# A nanobody against the ribosomal silencing factor RsfS

The target is RsfS from an unclassified Bacillota bacterium, a member of a protein family that binds the large ribosomal subunit and blocks subunit joining.

Target sequence: MVRLVIHLLVNLEKLQAELPSTHHAKLAAAAALEKKADDVVLIDMSSVSIMADYFLVCSVHTEGHARGVREAIEESMETSELKLRRREGSDSSGWVLLDWGDIVVHIFRGSEREYYDLEGLWGDAPAVKVEDTRSGDAV

The site spans one face of a β-sheet, a neighbouring helical stretch and the loops around them. All structures and binding outcomes here were computed, and none has been checked by experiment.

Starting nanobody: QVQLVESGGGLVRTGGSLRLSCAASGSSVIIKSVKWYRQAPGLQREWIATIIGPIFKQYASSVEGRFTGSRENEETVYLYLNNLEPEDTAVYYCEVRLGGYSGSYWGQGTQVTVSS

Predicted starting complex, target first:
């Protein structure tokens, strides 16, 4: 059974019928989970922003972890023929931003995630925590 | 009590520039994020820019390339308006989130008028 499909079906079942942006969000989330990013959250921005459909927010522990997660997401999006519009921050910083238009990925290290609190800034937007159900014994 | 003040509006000719500011007052106030909006007469308020911390900057397509948000310091942010057109005439507002506070704070607005 494909790990990616199980995680996406269980955690993202509440999302709309699969649109291109929803497909891209699932791919980015799967890439982050494959590299063991923590607290992977998708925020459905479609009702609160005209510029993006999803934010992906996740946490990493080290510069090398940030690089691994960033590279995996970039490779997954490139395989889907998406062109990165903008990247901000470096793997050595506490916040890396990757912008593909429809989806914007935020990779945080340290306390900056809680400080900037993107989830709270768009607290009216639906959000889903995406989990790797292979890791959970209760699945 | 925390107060927000937009300033920097005024009358300018087409092609001109202005710098709007959004300043928070109060002891130890830190702006975490700002959203800029504008409202032309008879129209709904339009989002134009979002700046969060040091790296997140996003602009509406109508102003991208002409408007630039920046952070002066922890208490003041700017919106630089370049290559202004008559269609940019509006009252401009900032909405901020502050460190140590919940919710959003709005300023009173500052008028920008662009003459042809």
């Amino acid at each position: 059974m494909v790990r990616l499909v199980i995680h996406l079906l269980v955690n993202l079942e509440k999302l709309q019928a699969e649109l291109p942006s929803t497909h891209h969000a699932k791919l980015a989330a799967a890439a982050a989970l494959e590299k063991k990013a923590d607290d992977v959250v998708l925020i459905d921005m479609s009702s609160v922003s005209i510029m993006a459909d999803y934010f992906l927010v996740c946490s990493v522990h080290t510069e090398g972890h940030a690089r691994g997660v960033r590279e995996a997401i970039e490779e997954s999006m490139e395989t889907s023929e998406l062109k990165l519009r903008r990247r901000e921050g470096s793997d050595s910083s506490g916040w890396v931003l990757l912008d593909w238009g429809d989806i914007v990925v935020h990779i945080f290290r340290g306390s900056e995630r809680e400080y900037y609190d993107l989830e709270g800034l768009w607290g009216d937007a639906p959000a889903v925590k995406v989990e790797d159900t292979r890791s959970g014994d209760a699945v | 009590q925390v107060q927000l003040v937009e300033s920097g509006g005024g009358l300018v000719r087409t092609g001109g520039s202005l710098r709007l500011s959004c300043a928070a007052s109060g002891s130890s106030v830190i702006i975490k994020s700002v959203k800029w909006y504008r409202q032309a007469p008879g129209l709904q308020r339009e989002w134009i820019a979002t700046i969060i911390g040091p790296i997140f900057k996003q602009y509406a397509s109508s102003v991208e390339g002409r408007f630039t948000g920046s952070r002066e310091n922890e208490e003041t942010v700017y919106l630089y308006l370049n290559n202004l057109e008559p269609e940019d005439t509006a009252v401009y507002y900032c909405e901020v989130r502050l460190g140590g506070y919940s919710g959003s704070y709005w300023g009173q607005g500052t008028q920008v008028t662009v003459s042809s």

Residues are numbered sequentially along each chain, without an antibody numbering scheme. In the starting model, the binder's CDR2 lay across target sheet residues F55, W95, L97 and H106 and reached target Y116, L118, L121 and W122. Binder K32 in CDR1 and R97 in CDR3 hydrogen-bonded to the backbone of target Y115 and G120, respectively. Each candidate was made from the running best and compared with it.

## CDR2 across the sheet

The first candidate, I55Y in CDR2, scored below the starting design. The binder's isoleucine had rested against target E88 and W95, whereas the model could not place the tyrosine variant with confidence. A long aromatic side chain may fit poorly where a compact, branched one had sat, though no reliable structure was available to confirm this.

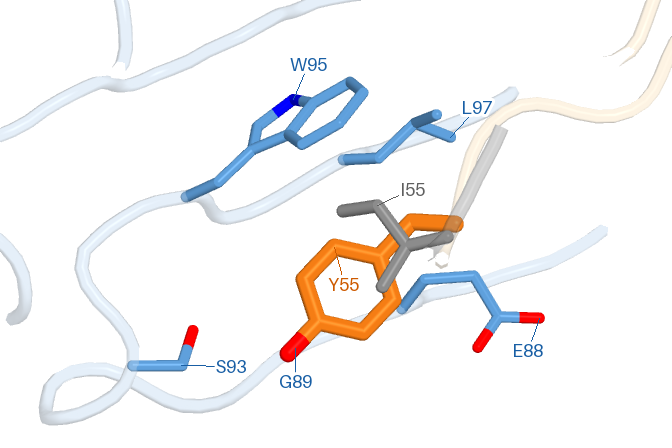
The I55Y swap near target E88, W95 and L97, with the old side chain in gray, the new one in orange and target residues in blue. Dashes in these pictures mark polar contacts in a single prediction; only those that persist from model to model count as bonds in the text.

With F56M/Q58E, both in CDR2, predicted affinity was lower. Binder F56 had covered target F55, W95, L97 and H106, and binder Q58 had leaned on target M51. This candidate also lacked a dependable binding pose. It exchanged a ring for a flexible chain and put a charge beside a nonpolar residue, and the result could not be assigned to either change.

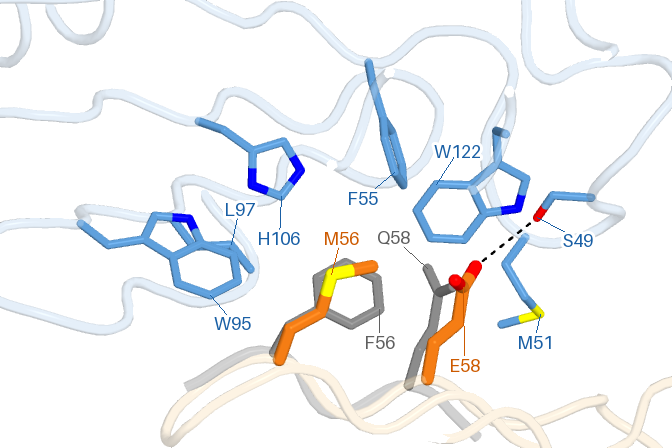
The F56M/Q58E swaps among target M51, F55, W95, L97 and H106.

The CDR2 pair I52V/F56M scored above the starting design and became the running best. The smaller binder V52 kept target W95, Y116 and L118 but let go of L121 and W122. Binder M56 retained the phenylalanine's partners and added target W122. Nearby, binder I55 reached target L97 and binder K32 reached target Y116, while binder P54 lost target W95 and Y116. The two slimmer side chains may have let the loop settle differently among the aromatic residues, but their separate effects were not resolved here.

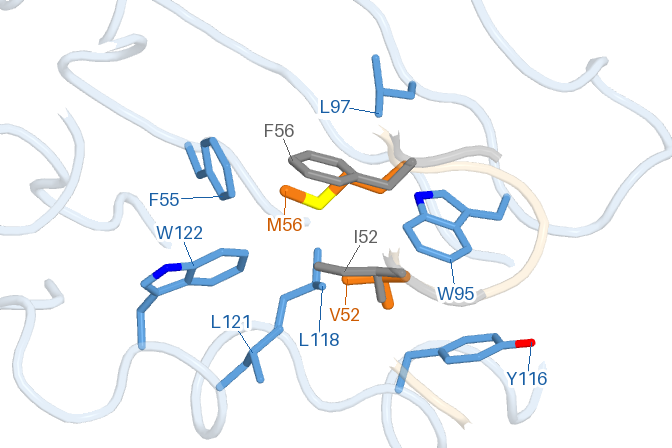
The I52V/F56M swaps with target F55, W95, L97, Y116, L118, L121 and W122.

Q58M, further along CDR2, raised predicted affinity and was carried forward. The binder's glutamine had touched target M51 and F55. The methionine touched only M51, and binder K32 lost its contact with target Y116, so additional contacts did not explain the gain. One plausible reading is that a nonpolar side chain is easier to bury here than an amide, which gives up hydrogen bonds to water.

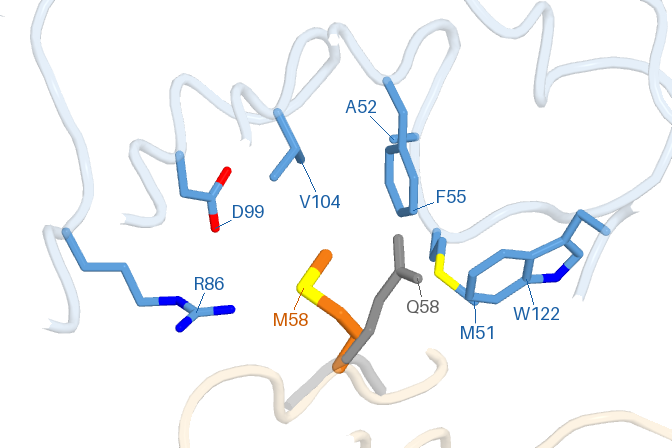
The Q58M swap with target M51, F55 and V104 among the surrounding residues.

## CDR3 and the turn of CDR2

L98I in CDR3 scored level with the running best and was not kept. Neither leucine nor isoleucine made a lasting contact with the target, so the shift in branching had little to act on at the interface.

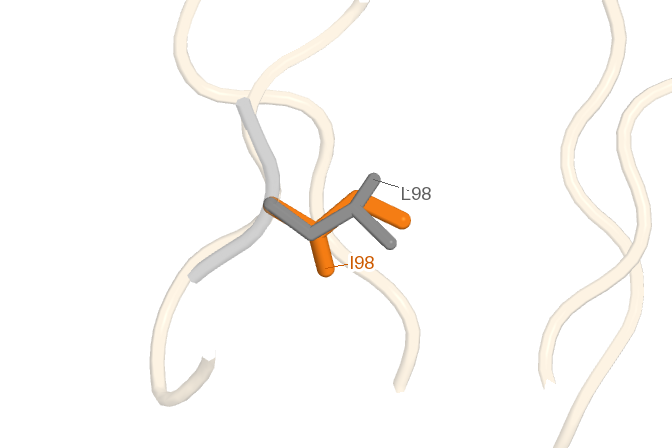
The L98I swap, with no target residue close enough to be drawn.

M56F restored the original CDR2 phenylalanine and left the design less likely to bind, by the model. The ring touched target F55, W95, L97 and W122, as the methionine had, and H106 as well. Binder V52 gained target L121 and binder M58 gained target W122. However, binder K35 lost target W122, framework residue W47 lost target I50, and binder I55 lost target L97.

This swap isolated position 56 and favored methionine, which stayed. Its flexible chain may fill the patch while leaving neighbouring residues better placed than a rigid ring does.

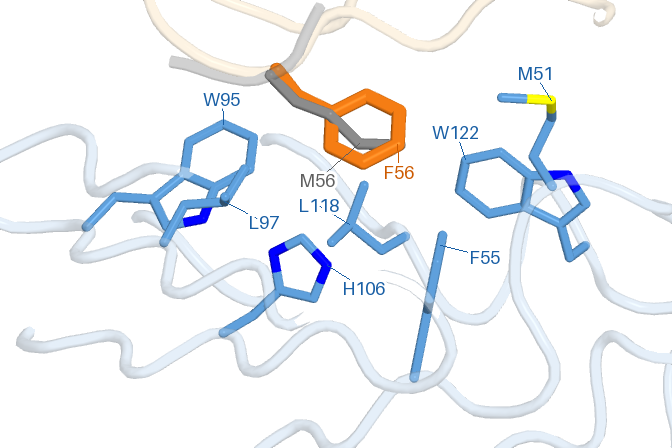
The M56F swap against target F55, W95, L97, H106 and W122.

Next came I55L in CDR2, which scored below the running best. Leucine kept the contacts with target E88, W95 and L97 and added G89, but elsewhere binder W47 lost target I50 and M51, and binder M58 lost target M51. A change of shape at the turn apparently disturbed the other side of the interface. Together with the tyrosine result, this suggested that the position suits isoleucine's compact β-branched shape, and that hydrophobicity alone is not enough.

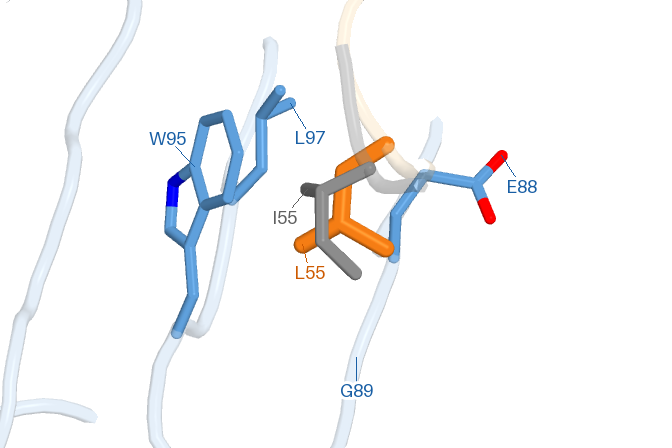
The I55L swap beside target E88, G89, W95 and L97.

For G53F/P54F, at the CDR2 turn, predicted affinity was far lower. Binder G53 had only grazed target Y116 and binder P54 had packed against it, and with both replaced no trustworthy complex emerged. Glycine allows unusual backbone angles and proline restricts them, so the swaps may have spoiled the turn as well as crowding the tyrosine. Neither was tested alone.

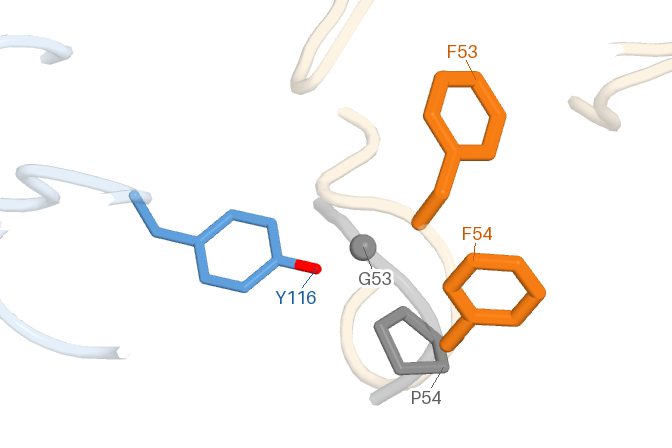
The G53F/P54F swaps next to target Y116.

## CDR1 and CDR3 along the helical edge

I30L in CDR1 left predicted affinity about the same, and the running best stood. Both binder side chains merely brushed target Y115, consistent with a peripheral position where these similar residues are interchangeable.

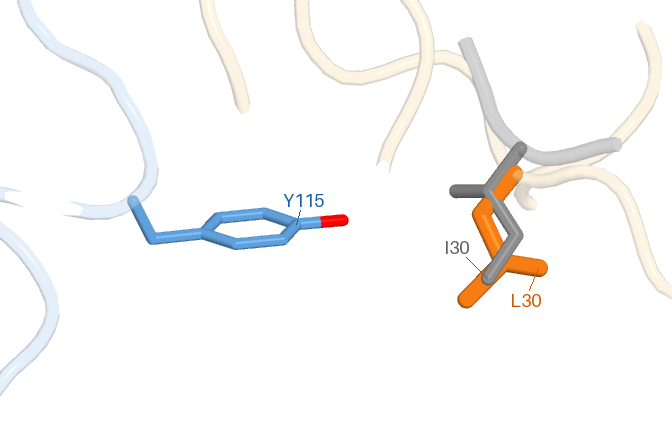
The I30L swap near target Y115.

The candidate V52G/R97L, spanning CDR2 and CDR3, scored far below the running best. Binder V52 had sat among target W95, Y116 and L118, while binder R97 had packed on target L121 and hydrogen-bonded to the backbone of G120. The model found no convincing pose for the variant. Glycine would leave a hydrophobic gap and leucine cannot donate a side-chain hydrogen bond, so either swap could have contributed.

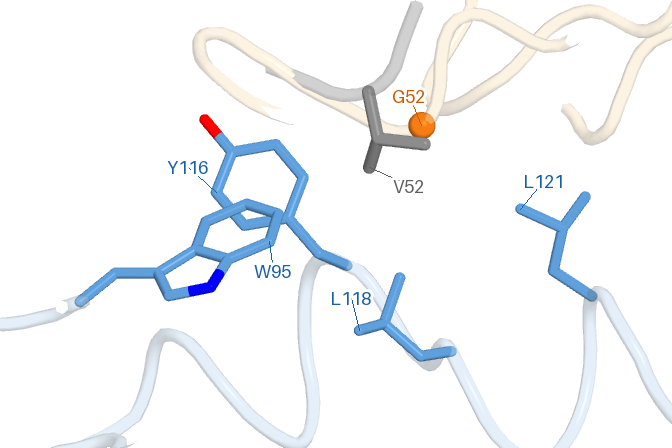
The V52G swap amid target W95, Y116, L118 and L121.

K32Y/R97E, in CDR1 and CDR3, made the design far less likely to bind, by the model. Binder K32 lost both its packing on target Y115 and its hydrogen bond to that residue's backbone, and the arginine's bond to the target G120 backbone also disappeared. The new tyrosine and glutamate each just packed against target L121. Binder K35 lost its own bond to the L121 backbone too.

Exposed backbone carbonyls suit the positively charged donors of lysine and arginine, whereas glutamate offers no such donor and may be repelled. That could explain the large drop, although the share of each swap remained unknown.

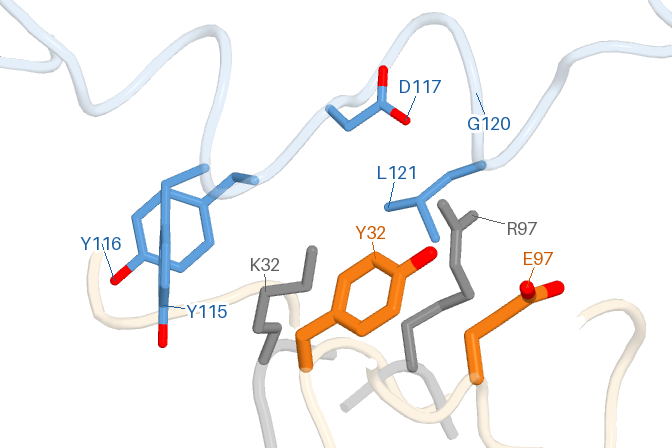
The K32Y/R97E swaps along target Y115, Y116, D117, G120 and L121.

K35L, at the end of CDR1, scored above the running best and replaced it. The binder's lysine had hydrogen-bonded to the target L121 backbone and packed on L121 and W122, while the leucine only skimmed W122. Binder R97 moved its hydrogen bond from target G120 to the L121 backbone, binder T50 gained target M51, and binder M56 lost target W122.

The leucine's own contacts did not account for the improvement. Removing a partly buried charge may have helped, with the arginine taking over the backbone partner that the lysine released.

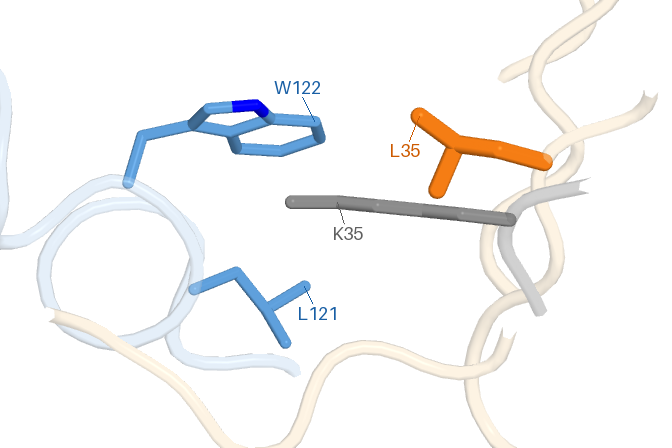
The K35L swap beside target L121 and W122.

I30V/L98I, in CDR1 and CDR3, produced no appreciable change in predicted affinity and was set aside. Binder V30 was as marginal to target Y115 as the isoleucine had been, and position 98 still had no stable target partner.

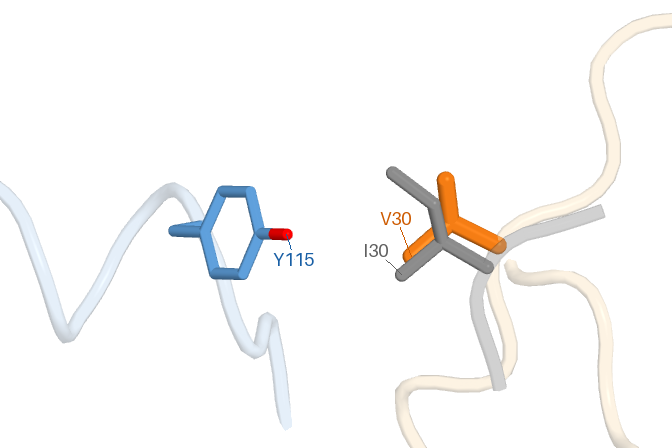
The I30V swap near target Y115.

L98I alone, now on the design carrying K35L, again scored about even with the running best. The binder's isoleucine came just within reach of target L121, which the leucine had not, but so faint a contact evidently mattered little. L98 stayed.

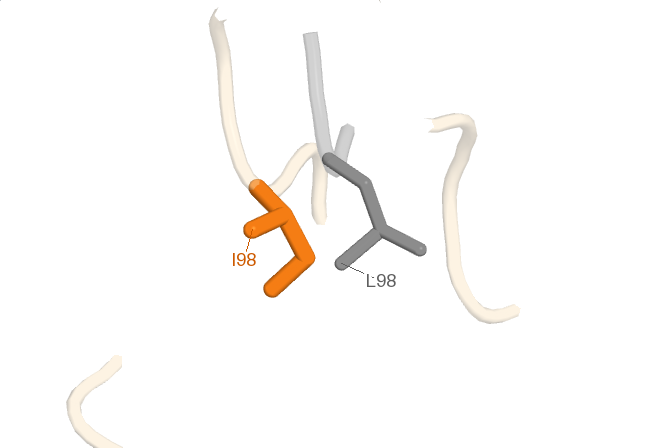
The L98I swap, with no target residue within drawing range.

## CDR2 beside the target's M51 loop

With M56F/M58E in CDR2, predicted affinity was far lower, and the running best was unchanged. Binder F56 kept target F55, W95, L97 and H106 and added W122. Binder M58 had by now been resting on target V104, whereas the glutamate hydrogen-bonded to target S49 and packed on M51. Binder T50 lost target M51.

Phenylalanine had already scored below methionine in an earlier background. A charge in the largely nonpolar surroundings of position 58 may have added to the cost despite the new hydrogen bond, but glutamate was never tested alone.

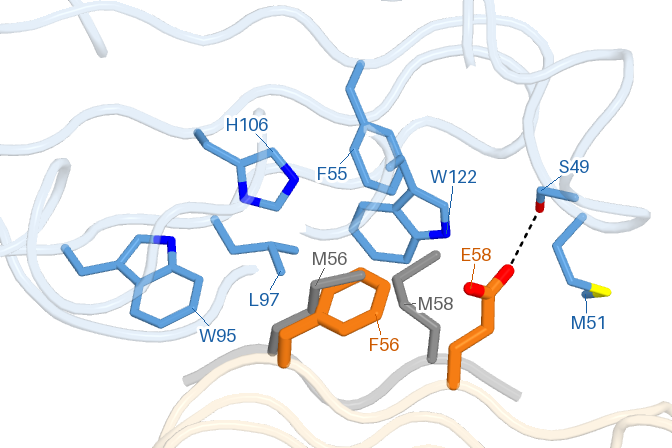
The M56F/M58E swaps with target S49, M51, F55, W95, L97, H106 and W122.

## The whole interface

The best design overall carried K35L/I52V/F56M/Q58M. It scored far above the starting nanobody, and its interface was predicted with confidence.

Final sequence: QVQLVESGGGLVRTGGSLRLSCAASGSSVIIKSVLWYRQAPGLQREWIATIVGPIMKMYASSVEGRFTGSRENEETVYLYLNNLEPEDTAVYYCEVRLGGYSGSYWGQGTQVTVSS

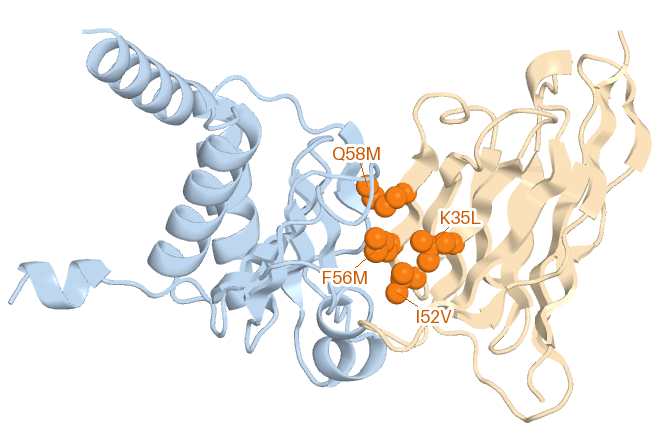
The final complex, with the target in pale blue, the binder in pale orange and side chains that differ from the start as orange spheres.

The predictions favor a hydrophobic CDR2 of moderate bulk. Binder V52 sat among target W95, Y116, L118 and L121, binder I55 against target E88 and W95, binder M56 over target F55, W95, L97 and H106, and binder M58 on target V104. Single swaps supported isoleucine at 55, methionine at 56 and 58, and leucine over lysine at 35. Valine at 52 arrived only as part of a pair. Binder W47 and T50 extended the nonpolar contact to the target's M51 loop.

Around that core, the favored design kept polar anchors. Binder K32 bonded to the target Y115 backbone, and binder R97 bonded to the target L121 backbone and formed a salt bridge with D124. Binder K57 and G100 used their backbones to bond to target R86 and G120, and binder E64 paired with target R85. Positions 30 and 98 tolerated the conservative swaps tried, without benefit.

The predictions argue against tyrosine or leucine at binder position 55 and phenylalanine at 56. On the weaker evidence of paired swaps, they also discourage glutamate at 58, glycine at 52, aromatic rings in place of G53 and P54, and removal of the positively charged donors at 32 and 97.